# Design review: a minibinder for sarcosine oxidase subunit gamma

The target was sarcosine oxidase subunit gamma from Paracoccaceae.

Target sequence: MADLIATPAVTGLPLAIGRVTLTAFDPGPVTAIAPYPGRDLSAVLRFPAPGEVIEEGARRLIWAGREMAFLTGGPAPDLTGLAAVTDQSDGWVWVTLAGRDATAVLARLCPLDLRASAFPLGTSAKSVLQHLSVLLVRTAEDAFQIAAYRSMAGTLVHDLSAAMQAVAARAAL

Starting binder sequence: GELLELYTAYDKDGEPRVFIVVYEDKKNPDYVKLFLIIVEKKGGKSTSRESRLRVPRKEYKKKVLKIIKKHLGDDFKLKVD

This is the structural model for those sequences.
Amino acid sequence: MADLIATPAVTGLPLAIGRVTLTAFDPGPVTAIAPYPGRDLSAVLRFPAPGEVIEEGARRLIWAGREMAFLTGGPAPDLTGLAAVTDQSDGWVWVTLAGRDATAVLARLCPLDLRASAFPLGTSAKSVLQHLSVLLVRTAEDAFQIAAYRSMAGTLVHDLSAAMQAVAARAAL
Amino acid sequence: GELLELYTAYDKDGEPRVFIVVYEDKKNPDYVKLFLIIVEKKGGKSTSRESRLRVPRKEYKKKVLKIIKKHLGDDFKLKVD
């Protein structure tokens, strides 16, 4: 009988609408790191400040909210006694929104100030797309990685594609 | 740097498979920065890889075409914005 095969987390991608693309992004293994209260991780791992993304080769350590970081692109070091370490590879879905109108598309859904001075390249932010909680990483001047809970993958894609269509329709007038 | 061009390459089935965004490199104005998104399909799953590189400003269009041909061969349609 058929093997148990993981259902794709994101369907309906890639999309190219107007001057913006939306693609599924595979971050590889994702590890959540939450320091225990009062613990100093600095002997093992430099923990990101709010909004900080620390990159070392393919590894990224992404600030993901109060007392939380996501590590992608490699295994976590031994943090026994210092932090809770949880595999989140299946807990979140990741997409990339990119292109000439990417900021305009995101601005239709997200309340953040998306100017580069307020949301610099290579930084992260916790926010919402309408009512959907998201982690954002600005990966280029006109490119954003967007992560949401896996259960919300359909909503994420639907809302972004509708915003892409709206921006494209406005440009056509 | 400022976005100069966006390339979208579609495979023979009309699916967008390669996206290349070209930016100015303010620190090295004789160069541009390319942000690449390459869509891969395996077992019905579609995912992408992202990468960055810096190329000479005078030669980037040749490099863009070379990258697209590497992934799609000669049978592709190209949109430039």

All structures and outcomes described here were computed predictions, and none was measured in an experiment.

## T47M+S48H

Judged against the starting design, the T47M+S48H candidate's predicted hold on the target was looser. On the binder's fourth strand, Thr47 had rested against target Asp26, while Ser48 had hydrogen-bonded to the backbone of target Ala24 through both backbone and side chain. The candidate could not be placed reliably. A histidine ring may have fitted poorly between the paired strands, though neither swap was tested alone.

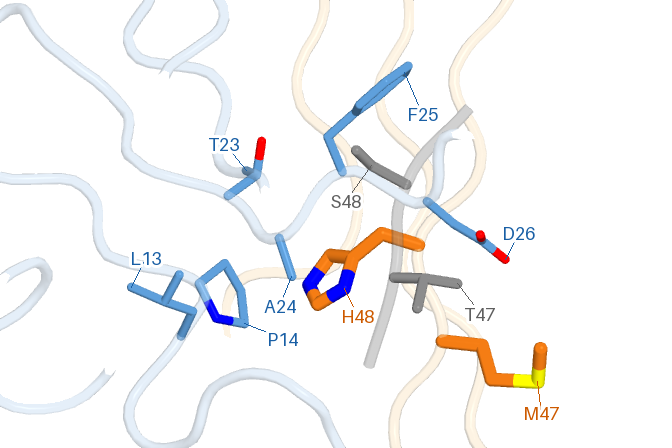
S48H and T47M near target Ala24, Phe25 and Asp26, with old side chains in gray, new ones in orange and target residues in blue. Here and below, any dashes link polar atoms that lie close in one sampled model; the discussion ignores those that don't recur across predictions.

## V21F+S46A

The V21F+S46A candidate looked, in prediction, like a better binder than the running best. On the binder's second strand, Val21 had made no lasting contact, whereas Phe21 reached target Ala98 and Gly99, small residues that leave room for a ring. Binder Ala46, like the serine before it, only grazed target Leu13, Pro14 and Ala24, and binder Lys79 lost its hydrogen bond to the backbone of target Gly18. The new packing plausibly helped, but its contribution was not isolated. Both swaps were carried forward.

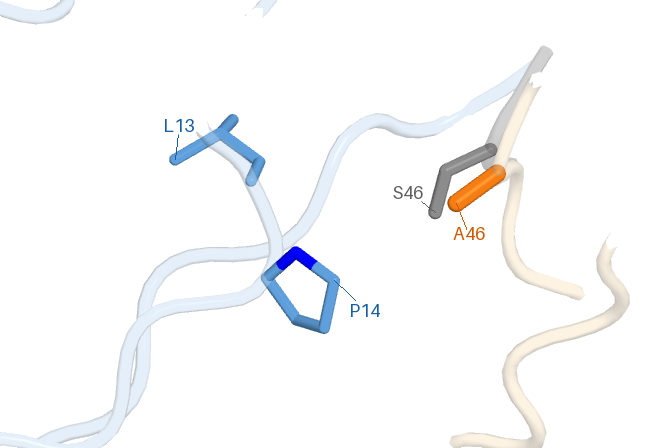
S46A beside target Leu13 and Pro14.

## G1N+V39F+S48L

With G1N+V39F+S48L, the binder was expected to bind far less avidly. Its Gly1 had made a backbone hydrogen bond to target Glu141, its Val39 had touched target Pro14, and its Ser48 had paired with target Ala24. No dependable binding mode emerged. Leucine removed the serine hydroxyl, and the added bulk on neighboring strands may have crowded the interface.

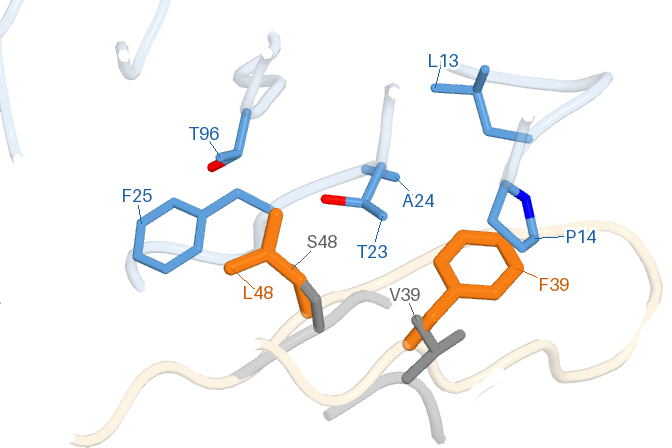
S48L and V39F, overlaid on the earlier design's pose, near target Pro14, Thr23 and Ala24.

## Y23F+A46W+T47H

Placed in the running best, Y23F+A46W+T47H seemed highly unfavorable to predicted binding. Binder Tyr23 had lain against target Ala140, Glu141 and Asp142, hydrogen-bonding to the backbone of the last. Phenylalanine lacks the hydroxyl for that bond. The other swaps put rings where binder Ala46 had skimmed the surface and Thr47 had met target Asp26. The candidate's placement was too uncertain to separate these effects.

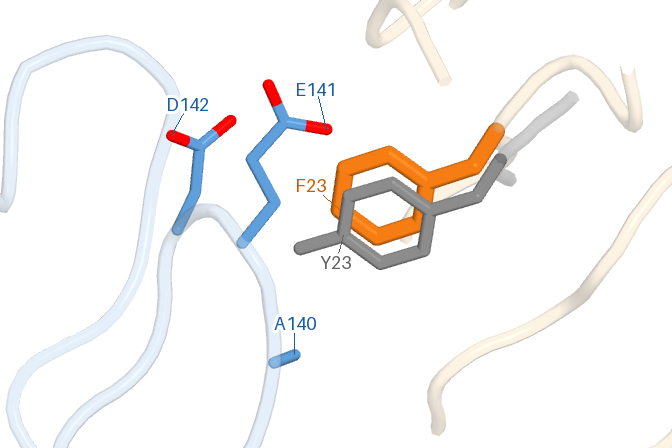
Y23F beside target Ala140, Glu141 and Asp142.

## E2K+E5H+F21G

Owing to E2K+E5H+F21G, the modelled complex weakened. Binder Glu2 and Glu5 had only brushed target Glu141 and Arg100, respectively, but binder Phe21 had covered target Ala98 and Gly99. The new contacts could not be established. Losing the ring was a plausible cost, although the altered charges may also have mattered.

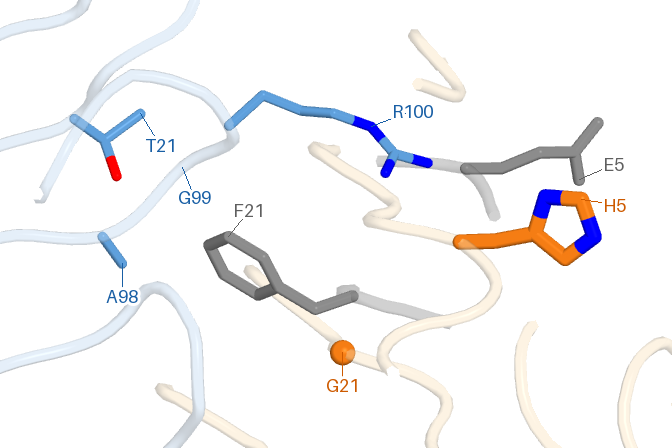
F21G and E5H with target Thr21, Ala98, Gly99 and Arg100.

## F19Y+F21Y+I37H

Against the running best, predicted binding for F19Y+F21Y+I37H was much weaker. Binder Phe19 had lain over target Thr21 and Thr23, binder Ile37 against target Thr23, and binder Phe21 over target Ala98 and Gly99. Each swap brought a polar group into this nonpolar binder patch, and no convincing arrangement remained. Burying such groups without hydrogen-bond partners may have been costly.

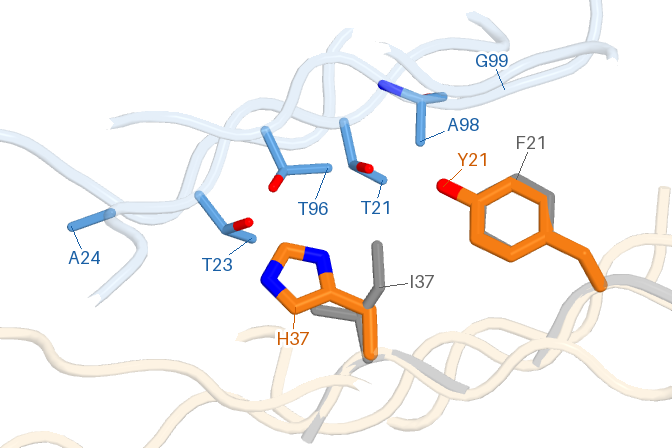
F21Y and I37H, superimposed on the earlier design's pose, near target Thr23, Ala98 and Gly99.

## F19V+R52P

Compared with the running best, the F19V+R52P candidate's computed grip was far looser. Valine shortened the binder side chain that had reached target Thr21 and Thr23. Proline replaced binder Arg52, which had hydrogen-bonded to the backbone of target Thr139. Since proline lacks a backbone amide hydrogen, it may also have disturbed the fourth strand, but the predicted complex was too uncertain to show this.

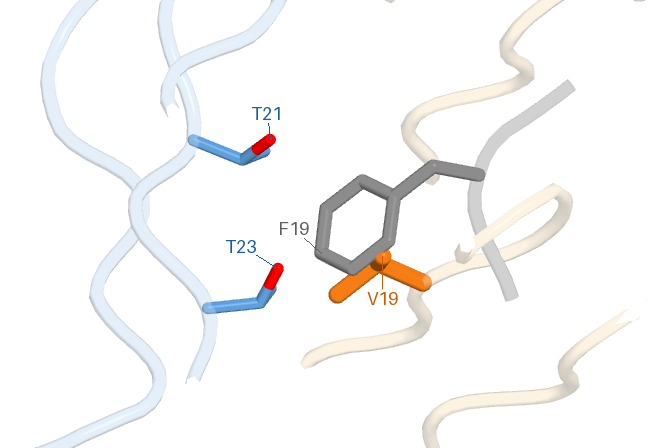
F19V beside target Thr21 and Thr23.

## I37T+D81Y

As modelled, I37T+D81Y looked like a much worse binder than the running best. Binder Ile37 had pressed against target Thr23, and the terminal Asp81 had hydrogen-bonded through its backbone to target Arg100. The candidate found no well-defined position. Threonine offered less nonpolar surface, while tyrosine added bulk and removed a negative charge near an arginine; either could have contributed.

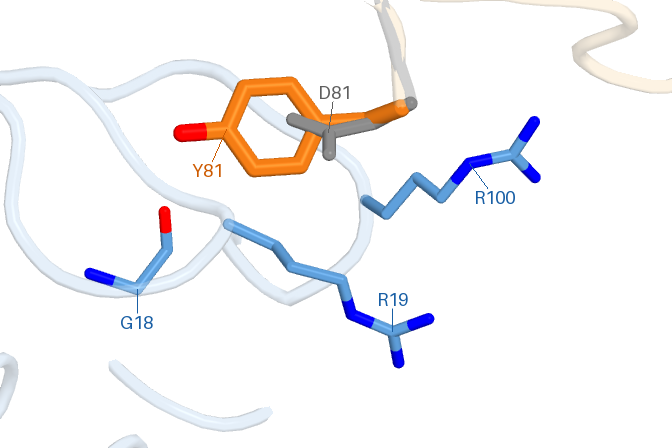
D81Y, laid onto the earlier design's pose, with target Gly18, Arg19 and Arg100.

## Y23Q+S48I

With Y23Q+S48I, the binder was predicted to bind much less avidly. Its Tyr23 and Ser48 had offered hydroxyls to the target backbone at Asp142 and Ala24, respectively. Glutamine can hydrogen-bond but has no ring for packing, and isoleucine is bulkier than serine and has no hydroxyl. Both anchors may have suffered, though no trustworthy geometry was available to check.

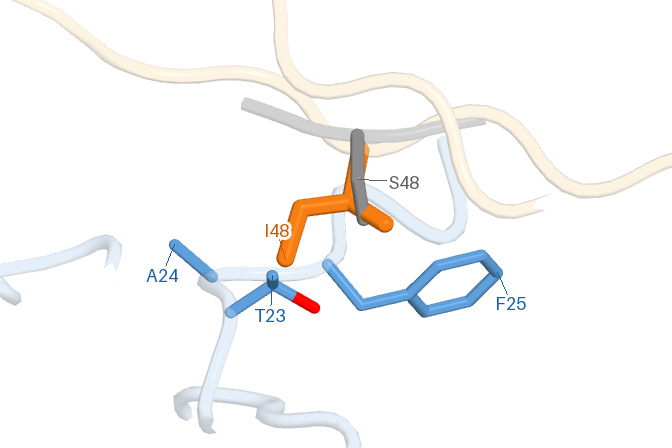
S48I, overlaid on the earlier design's pose, beside target Thr23, Ala24 and Phe25.

## L4F+Y23L+A46M

In the running best, L4F+Y23L+A46M appeared strongly unfavorable to computed binding. Binder Leu4 had bonded to target Arg100 through its backbone, which phenylalanine could in principle also do, and binder Ala46 had been peripheral. Leucine at binder position 23 gave up the ring and hydroxyl that had engaged target Ala140 through Asp142. That loss was a reasonable suspect, but the candidate's contacts were unresolved.

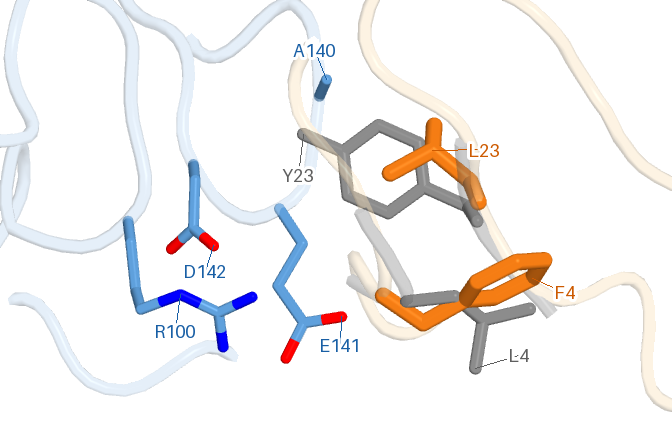
Y23L and L4F with target Arg100, Ala140, Glu141 and Asp142.

## Y10E+S48Q

Owing to Y10E+S48Q, the predicted complex weakened sharply. Binder Tyr10 had made only glancing contact with target Ala16, whereas binder Ser48 had been bonded to target Ala24. The candidate did not settle into a credible orientation. Glutamine, although polar, may have been too long to replace serine, and an effect of the new glutamate could not be excluded.

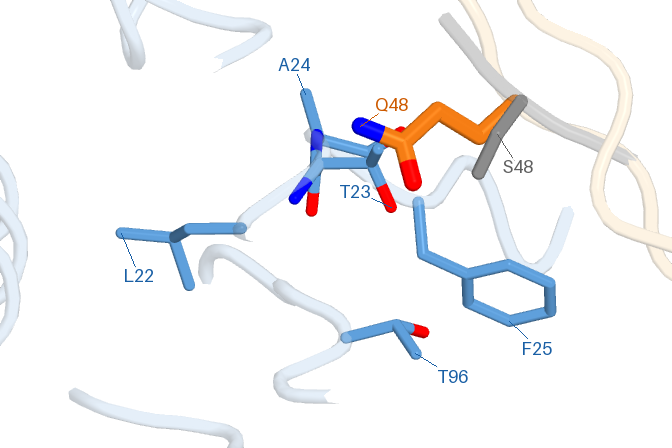
S48Q, superimposed on the earlier design's pose, near target Thr23, Ala24 and Phe25.

## F19Y+I37H

Set against the running best, F19Y+I37H was far weaker in predicted binding. Binder Phe19 and Ile37 had both contacted target Thr23, and their more polar replacements again left the complex poorly defined. Because binder Phe21 was retained this time, the pair was enough to cause a large setback without F21Y. This suggested that the surface around target Thr23 preferred nonpolar partners.

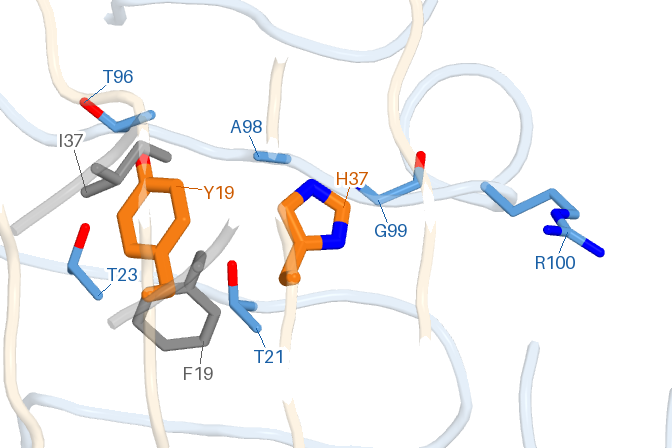
F19Y and I37H near target Thr21, Thr23 and Thr96.

## F21D+S48Y+E50T

Judged against the running best, the F21D+S48Y+E50T candidate's modelled hold was much looser. Binder Glu50 had leaned on target Phe25 and hydrogen-bonded to target Thr96 and Gln145, a reach that threonine probably could not match. The binder also gained a charge where Phe21 had packed and a large ring in place of Ser48. With no reliable placement, any of these could have been responsible.

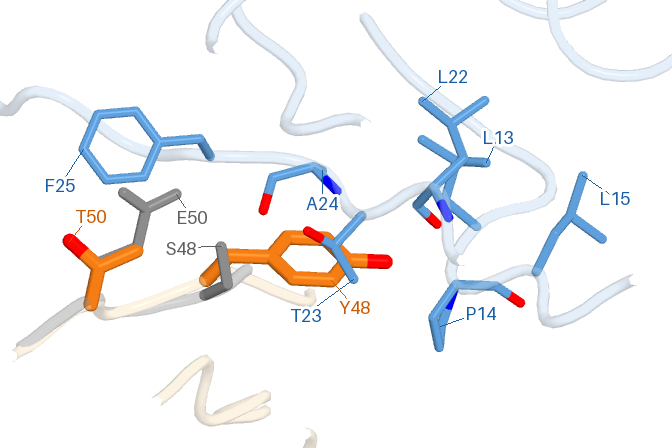
S48Y and E50T, laid onto the earlier design's pose, near target Pro14, Ala24 and Phe25.

## L3V+T47G

The L3V+T47G candidate looked like a far worse binder than the running best in the prediction. Binder Leu3 had met target Arg100 through both packing and a backbone hydrogen bond, and binder Thr47 had touched target Asp26. Both swaps trimmed contact surface, and glycine may have loosened the fourth strand. Where the candidate would sit remained unclear.

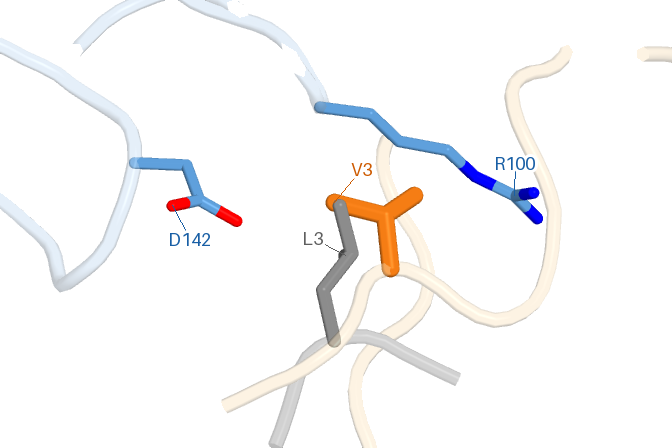
L3V beside target Arg100 and Asp142.

## G1H+L6S+T47L

With G1H+L6S+T47L, the binder was expected to bind far more avidly. Its Leu47 reached target Ala24 as well as Asp26, the threonine's only partner. Next door, binder Ser48 gained a backbone-to-backbone hydrogen bond with target Asp26. Binder Glu50 added packing against target Thr96, and binder Lys79 recovered its bond to the backbone of target Gly18.

The other swaps shed contacts: His1 only grazed target Glu141, where glycine had hydrogen-bonded, and Ser6 lost leucine's faint touch on target Gly99. Closer pairing along the fourth strand was therefore a plausible explanation, although no candidate isolated T47L. All three swaps entered the running best.

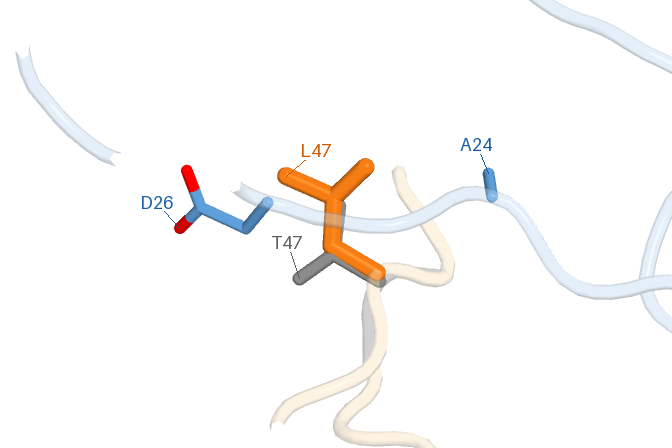
T47L beside target Ala24 and Asp26.

## E50Q+R52Y

Placed in the new running best, E50Q+R52Y seemed very unfavorable to predicted binding. Binder Gln50 kept the glutamate's contacts with target Phe25, Thr96 and Gln145. Binder Tyr52, however, lost the arginine's bond to the backbone of target Thr139 and found no stable partner, and binder Asp81 lost its bond to target Arg100. Those losses may explain the drop, though removing the charge at binder position 50 could also have counted.

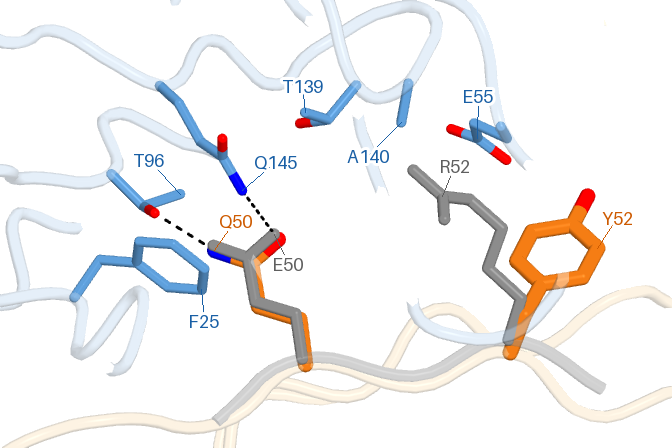
E50Q and R52Y with target Phe25, Thr96, Thr139 and Gln145.

## Y23L+V39I+L47I

Owing to Y23L+V39I+L47I, the computed complex weakened greatly. Binder Tyr23 had bonded to both the backbone and side chain of target Asp142, binder Val39 had met target Pro14, and binder Leu47 had spanned target Ala24 and Asp26. None of the replacements kept a lasting contact. The binder shifted, its Leu3 losing the bond to target Arg100, and its Pro16 and Ile37 parting from target Pro14 and Thr23, respectively. That movement made it hard to blame any single swap.

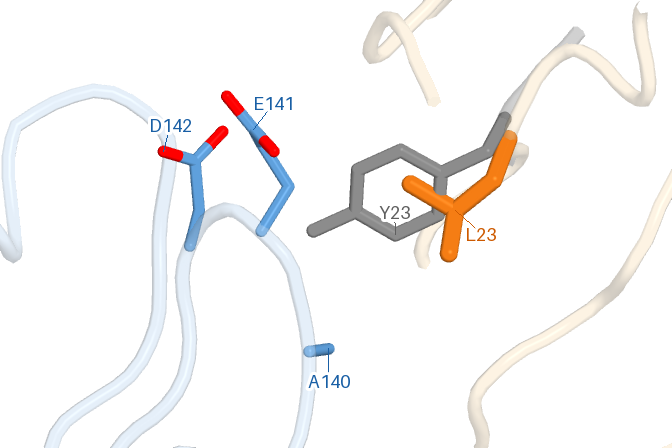
Y23L beside target Ala140, Glu141 and Asp142.

## F35V+L47K

Against the running best, modelled binding for F35V+L47K was much weaker. On the binder's third strand, Phe35 had covered target Thr139, Ala140 and Ala143, which the shorter valine no longer engaged. Binder Lys47 merely brushed target Ala24 and Asp26, so its positive charge apparently did not make up for the lost packing, even beside an aspartate. Binder Tyr23 also lost its bond to the side chain of target Asp142.

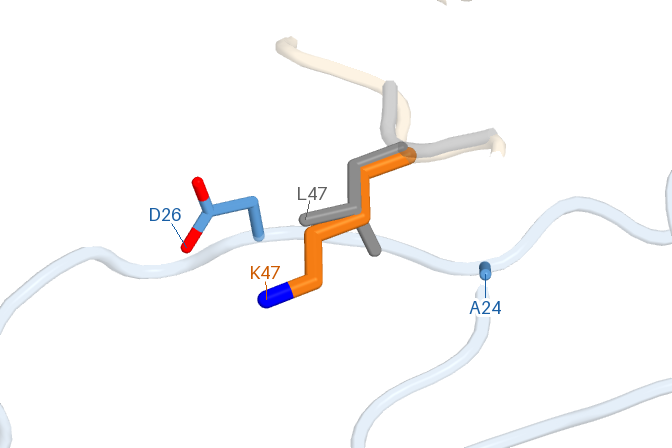
L47K beside target Ala24 and Asp26.

## The final design

The best design overall combined V21F+S46A with G1H+L6S+T47L. It was predicted to bind far better than the starting design, and its interface was modelled with confidence.

Final binder sequence: HELLESYTAYDKDGEPRVFIFVYEDKKNPDYVKLFLIIVEKKGGKALSRESRLRVPRKEYKKKVLKIIKKHLGDDFKLKVD

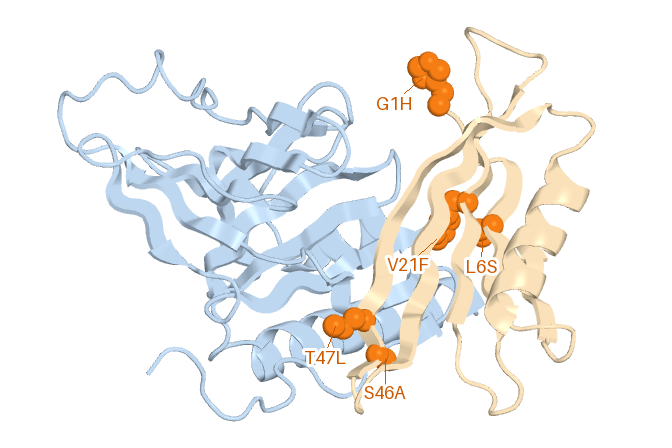
The whole final complex, with the target in pale blue, the binder in pale orange and side chains that differ from the start as orange spheres.

## What this target wants from a binder

The predictions favored a binder strand paired with target Ala24 through Asp26, with leucine at binder position 47 for packing and a small serine at 48 for hydrogen bonding. Further along, they favored binder Glu50 reaching target Thr96 and Gln145, and binder Arg52 reaching the backbone of target Thr139.

They also favored a nonpolar binder face over small target residues: Phe19 and Ile37 around target Thr23, Phe21 over target Ala98 and Gly99, Phe35 at target Ala140 and Ala143, and Pro16 and Val39 against target Pro14. Binder Tyr23 supplied both a ring and a hydroxyl to the target loop around Asp142. At the edges, binder Leu3 and Asp81 held target Arg100 through their backbones, and binder Lys79 bonded to target Gly18.

The changes to avoid, by these predictions, were larger residues at binder position 48, polar or smaller ones in the nonpolar face, and replacement of Tyr23, Glu50 or Arg52. Every candidate combined swaps, so each single-position preference remained an inference.